The target is the quinol monooxygenase YgiN from Bacteroidota.

Target sequence: MHIYLTAFIKAAPGKEAALKDFLLNMVSESKKEAACLRYDLQEEVGQPGSFIFHELWESEEGLTAHNSTPHIKAFAAEAPNLLGAPVQIIKGHLVTK

Starting nanobody sequence: EVQLQASGGGLVQAGGSLRLSCAASGSDYFIYSMAWYRQSPGKERELVAKSEFGRTNYADSVKGRFTISNDAAKNTVDLQMNSLKPEDTAVYYCNAQVAPFDSANDEYYDVWGQGTQVTVSS

In silico complex, binder last:
Amino acid sequence: MHIYLTAFIKAAPGKEAALKDFLLNMVSESKKEAACLRYDLQEEVGQPGSFIFHELWESEEGLTAHNSTPHIKAFAAEAPNLLGAPVQIIKGHLVTK
Amino acid sequence: EVQLQASGGGLVQAGGSLRLSCAASGSDYFIYSMAWYRQSPGKERELVAKSEFGRTNYADSVKGRFTISNDAAKNTVDLQMNSLKPEDTAVYYCNAQVAPFDSANDEYYDVWGQGTQVTVSS
């Protein structure tokens, strides 16, 4: 069953550009994962440093494997330096056809 | 689970330097704050340095002498201790506040490392 995931990530003050660069590299690496069907990064209009991910994963197993990759581990290690708030993650299932 | 391993303690003369390192292991967790605490015999554990959400804070007694830093390549949070004094003698503990990737967004908990002894001789 496909997993839809939305994440909200906010930079610490003064870290907006550094976080953006880090997340863009994470997009590049995540798209190489076979289970990754979508990995889109947006920046909120009028809110520099507030980012939104829209992700689609082939399965829960694929998302679990993603969370153990070197690029996600690197992001988790940088969180104290780059993030100004906790990451918010929402999983959903498609209700439209 | 996240596990913390502190290292780098030892014996040093007053005026010397030591670098403590706190290595985090485990998967599927964000680490939102990293801190160093210390405890001398008969005293309460006190905060030495903390890094969270792009900010650093230091106890007054160590300002200008100690620096907390994150080494993402080694997955460590380090405490550089310069100009050490006998009063800095203590067991040093690292601490992290962590949240799993897949749990409720408000769930944080503390993880503590084993202490590492720092002894500063006069």

All structures and binding outcomes described here are computed predictions, not measurements.

The first variant carries F30Y in the nanobody's CDR1 (residues are numbered sequentially along each chain). Phe30 rests against the target's Phe75, Ala76 and Val87. F30Y is predicted to weaken binding, so the starting sequence remains the working design, the one on which the next variant is built. The variant has no reliable pose, but a likely reason for the loss is that this nonpolar patch offers the added hydroxyl no good partner.

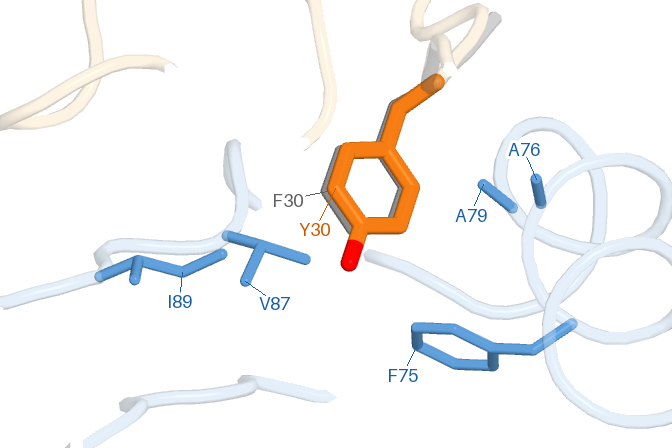
F30Y beside target Phe75, Ala76, Ala79, Val87 and Ile89, with the old side chain gray, the new one orange and target residues blue. The close-ups each come from a single predicted structure, whose polar contacts are dashed; a bond that most other predictions lack is treated as absent in the text.

Y32Q replaces a CDR1 tyrosine that lies against target Pro86 and hydrogen-bonds to the backbone of Val87. In the predictions, Y32Q appears to compromise binding and is dropped. No dependable complex emerges. Glutamine can form hydrogen bonds, but probably cannot match the fit of a flat ring against proline.

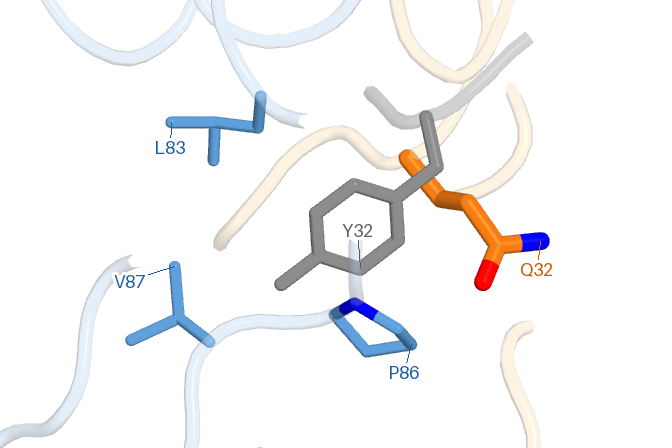
Y32Q with target Leu83, Pro86 and Val87.

S51H and F53I come together in CDR2. Ser51 only grazes target Pro80 and Asn81, while Phe53 covers the target loop from Leu83 to Pro86. The pair is computed to be unfavorable for binding and is set aside. The nanobody's placement becomes uncertain, and either the added bulk at 51 or the lost ring at 53 could be responsible.

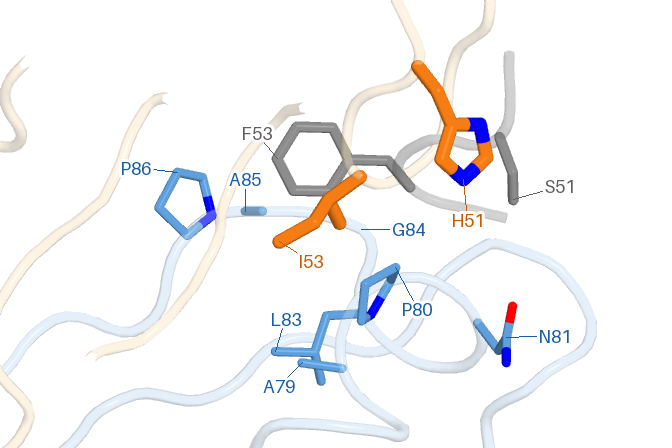
S51H and F53I with target residues including Pro80, Asn81 and Leu83 through Pro86.

The next variant combines Y32F, E52M and F101Y. Tyr32 holds target Pro86 and Val87, Glu52 in CDR2 brushes Pro80, and Phe101 in CDR3 contacts Asn67, Ile72 and Ala76. Together the substitutions weaken predicted binding, and none is kept. The pose is unresolved. Losing the Tyr32 hydroxyl may cost a hydrogen bond, but the three effects cannot be separated.

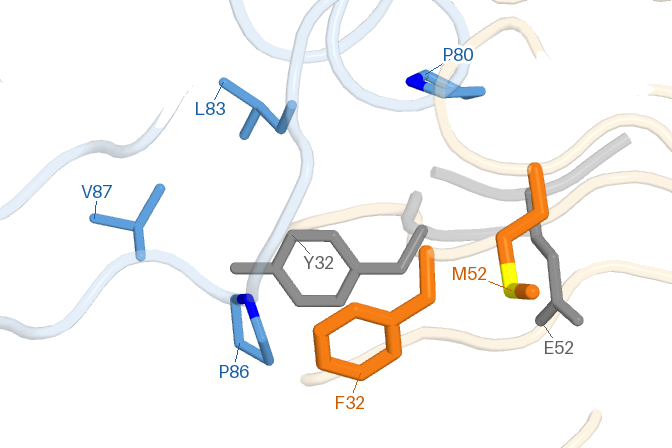
Y32F and E52M, overlaid on the earlier design's pose, with target Pro80, Leu83, Pro86 and Val87.

S27N and S51N change two marginal serines: Ser27 in CDR1 skims target Ser68 and Lys73, and Ser51 skims Pro80 and Asn81. As modelled, the pair appears to be roughly neutral, and the working design stays as it is. Asn27 hydrogen-bonds to target Lys73, and Asn51 to target Asn81. Such bonds may do little more than replace those already made with water.

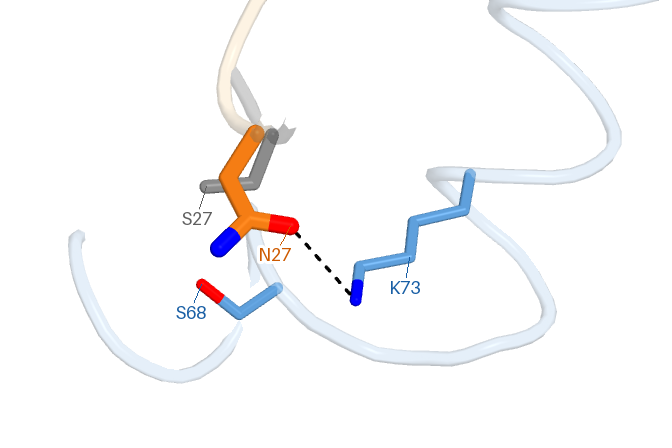
S27N with target Ser68 and Lys73.

Y32R puts a long, charged side chain where tyrosine meets target Pro86 and the Val87 backbone. It is predicted to be unfavorable for binding, so tyrosine stays. No trustworthy pose is found. Like glutamine, arginine is flexible and polar, which suggests that hydrogen-bonding ability alone is not enough here.

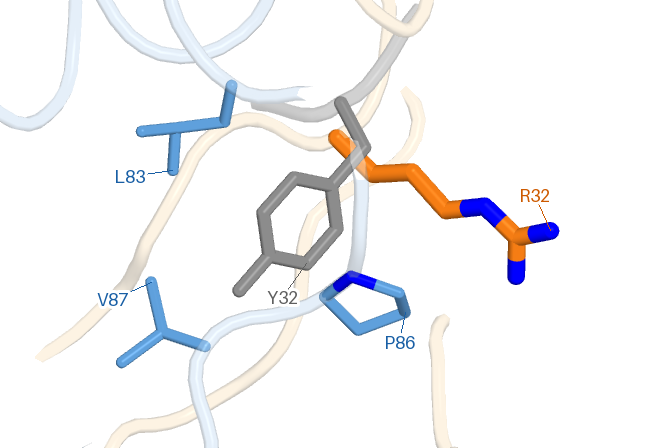
Y32R with target Leu83, Pro86 and Val87.

I31R changes a CDR1 isoleucine that leans on target Pro80. It improves predicted binding and enters the working design. Arg31 itself only grazes target Ala77 and Pro80, but contacts appear elsewhere: the nanobody's Met34 and framework Asn70 now meet Pro80, and its framework Ala72 meets Ala77. Removing the branched isoleucine may let the nanobody settle more closely against this helix.

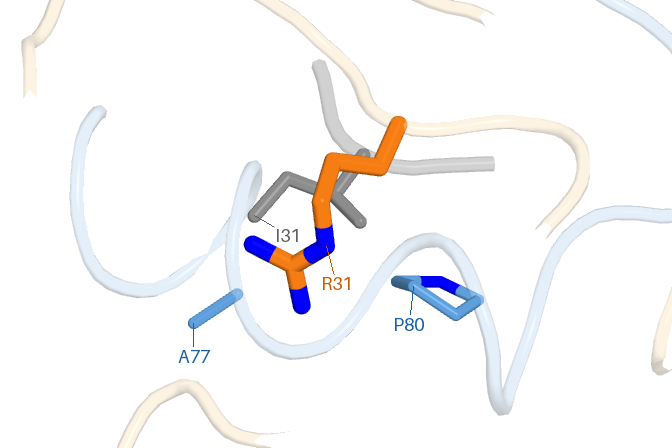
I31R with target Ala77 and Pro80.

G54L adds a side chain to a CDR2 glycine that now lightly touches target Ala12 and Leu83. In the modelling, G54L appears to compromise binding severely and is discarded. The variant cannot be placed with confidence. There may be no room for leucine, or the loop may need a backbone shape that glycine adopts most easily.

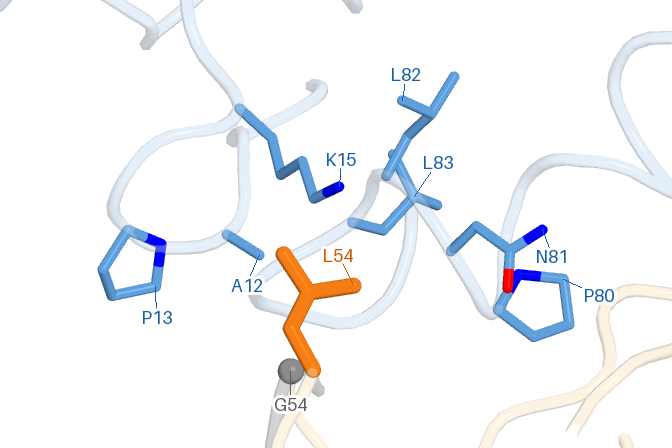
G54L, overlaid on the earlier design's pose, with target Ala12, Pro13, Lys15 and Pro80 through Leu83.

F30H exchanges the ring that sits on target Phe75, Ala76 and Val87 for a smaller, more polar one. It is computed to be strongly unfavorable for binding, and Phe30 is retained. Again there is no reliable pose. Taken with F30Y, this suggests that the patch prefers a ring without polar atoms.

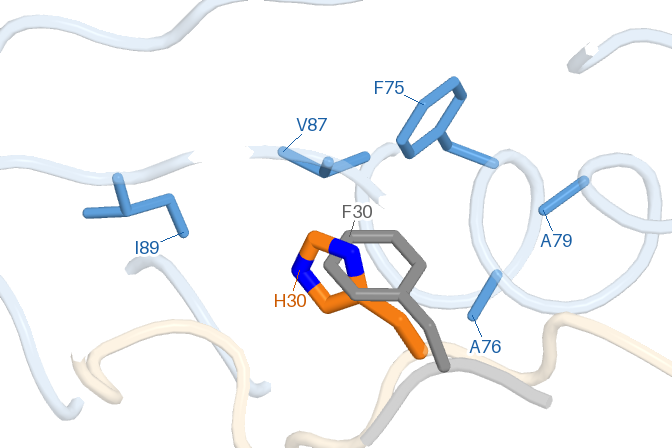
F30H with target Phe75, Ala76, Ala79, Val87 and Ile89.

F53R replaces the CDR2 ring that, in the working design, lies across target Gly84, Ala85 and Pro86. It is expected to weaken binding and is not kept. Of those contacts, Arg53 retains only Gly84. The nanobody's Gly54 gains a backbone hydrogen bond with target Pro80, but its Met34 and Asn70 lose their hold on that proline. A flat ring probably covers this loop better and helps seat its neighbors.

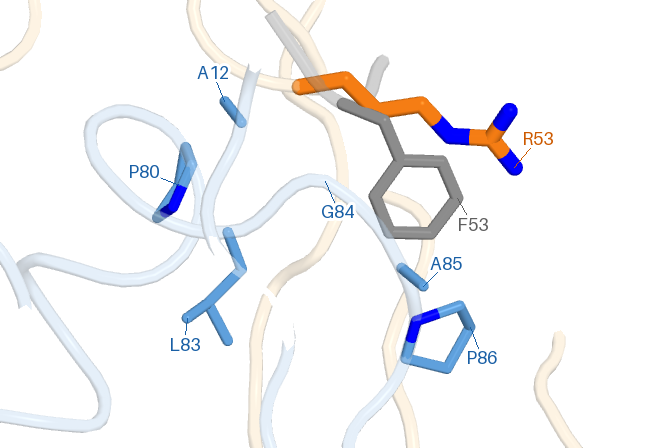
F53R with target Ala12, Pro80 and Leu83 through Pro86.

D28H and S103T are tried together. Asp28 in CDR1 scarcely reaches target Asn67 and Ser68, and Ser103 in CDR3 has no lasting target contact. By prediction, the pair appears to boost binding, and both join the working design. His28 lies against Asn67 and hydrogen-bonds to Ser68, while Thr103 still finds no steady partner. A ring that can both pack and hydrogen-bond plausibly suits this polar site, although neither substitution is tested alone.

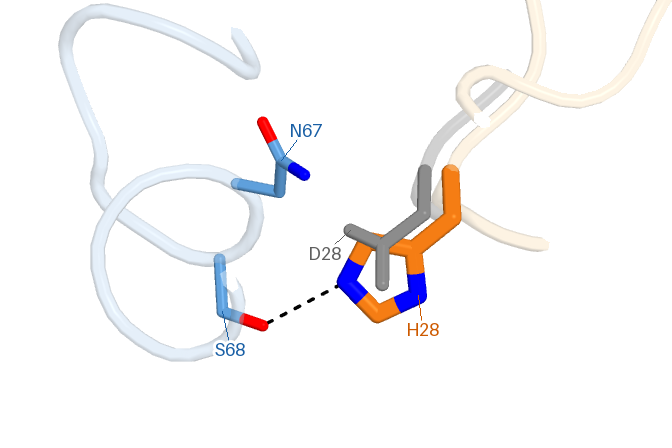
D28H with target Asn67 and Ser68.

R55K swaps one positive residue for another at a CDR2 position with no persistent target contact. It is predicted to be favorable for binding and is carried forward. Lys55 makes no steady contact either, so the contacts do not explain the gain.

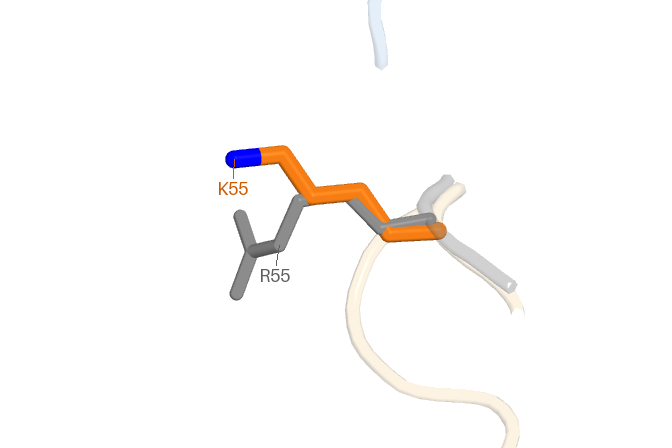
R55K, with no target residue close enough to be drawn.

F30L, Y32M and Y108H alter three aromatic residues. Phe30 now touches target Phe75, Ala76, Ala79 and Val87, Tyr32 engages Pro86 and the Val87 backbone, and Tyr108 in CDR3 also rests on Pro86. The combination greatly weakens predicted binding and is rejected. Leu30 reaches only Phe75 and Val87, Met32 keeps Pro86 but loses the hydrogen bond, and His108 has no stable contact. Thinner packing and the missing bond probably contribute, in unknown proportions.

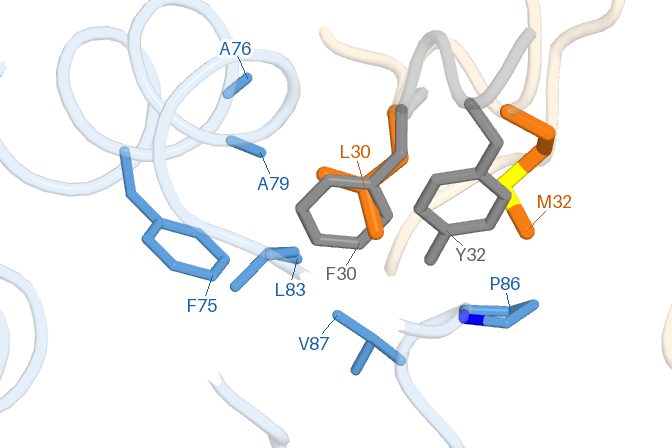
F30L and Y32M with target Phe75, Ala76, Ala79, Leu83, Pro86 and Val87.

Another variant combines R31K, T103S and Y108T. Arg31 grazes target Ala77 and Pro80, Thr103 has no regular partner, and Tyr108 rests on target Pro86. As computed, the set appears to boost binding and is adopted, which returns position 103 to serine. Lys31 only brushes target Ala76 and Pro80, and neither Ser103 nor Thr108 holds a contact. These contacts leave the gain unexplained, but the Tyr108 ring seems dispensable, which points toward positions 30 and 32 for the previous variant's loss.

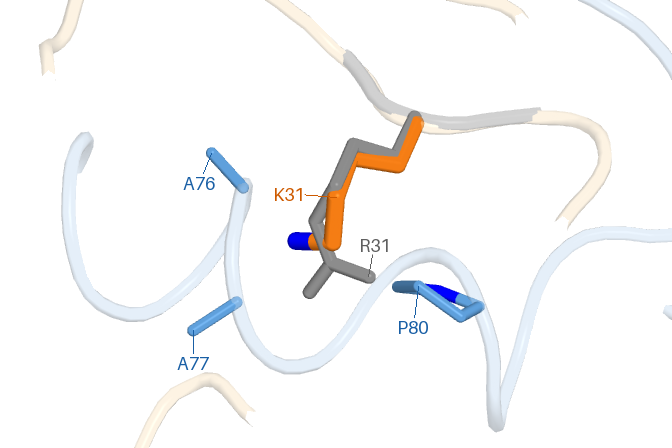
R31K with target Ala76, Ala77 and Pro80.

M34W enlarges the CDR1 methionine that lies against target Pro80. It is predicted to be strongly unfavorable for binding, so methionine stays. Trp34 still contacts Pro80, so that contact alone does not account for the drop. The large, rigid ring may disturb the nanobody's own packing or its fit against the helix.

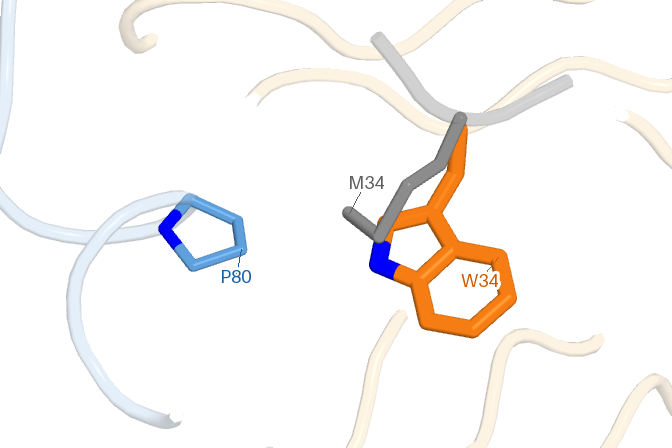
M34W with target Pro80.

Y32D and G54P change the tyrosine that engages target Pro86 and Val87, and the glycine that skims Ala12 and Leu83. The pair sharply weakens modelled binding and is not adopted. No credible pose results. Aspartate trades the ring for a short, charged group, and proline restricts the backbone. Either could be costly, given the earlier losses at both positions.

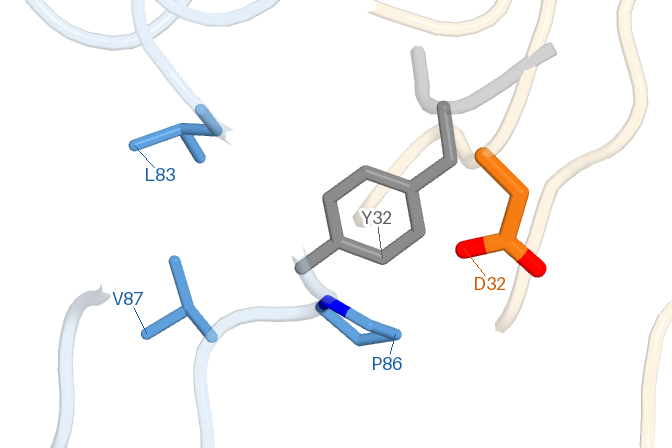
Y32D, overlaid on the earlier design's pose, with target Leu83, Pro86 and Val87.

The best design overall carries D28H, I31K, R55K and Y108T relative to the start. It is predicted to bind far better than the starting nanobody, and its interface is modelled with confidence.

Final sequence: EVQLQASGGGLVQAGGSLRLSCAASGSHYFKYSMAWYRQSPGKERELVAKSEFGKTNYADSVKGRFTISNDAAKNTVDLQMNSLKPEDTAVYYCNAQVAPFDSANDETYDVWGQGTQVTVSS

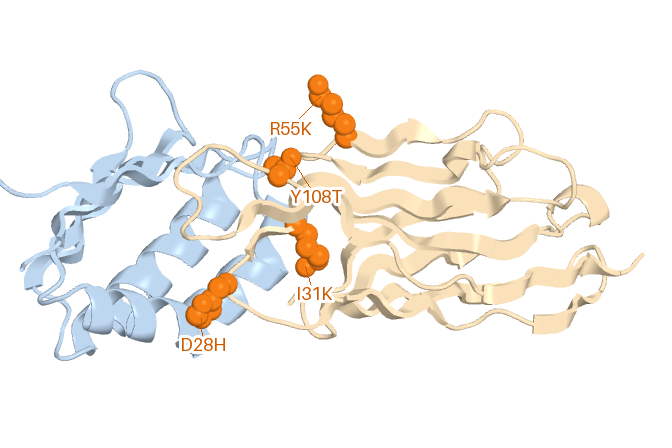
The final complex, with the target pale blue, the nanobody pale orange and the side chains that differ from the start as orange spheres.

Against this target, the predictions favor a binder built around aromatic side chains. Position 30 does best with phenylalanine, a nonpolar ring against target Phe75, Ala76, Ala79 and Val87. Position 32 does best with tyrosine, which both covers Pro86 and hydrogen-bonds to the Val87 backbone, and position 53 with phenylalanine across Gly84 to Pro86. The nanobody's Phe101 adds a ring against target Asn67, Ile72 and Ala76, though it is never varied alone.

Around these rings, the favored design has a flexible methionine at 34 against target Pro80, and a histidine at 28 beside Asn67 and Ser68. Its framework contributes too, through positions left untested: Asn70 hydrogen-bonds to target Asn81 and the Ala77 backbone, and Ala72 lies against Ala77 and Glu78. The predictions also prefer a long, positively charged residue to isoleucine at 31, and lysine to arginine at 55, although neither position makes a firm contact. They disfavor polar rings at 30, replacing the rings at 32 or 53, tryptophan at 34 and giving up glycine at 54, and they show no clear reward for extra hydrogen bonds from 27 and 51.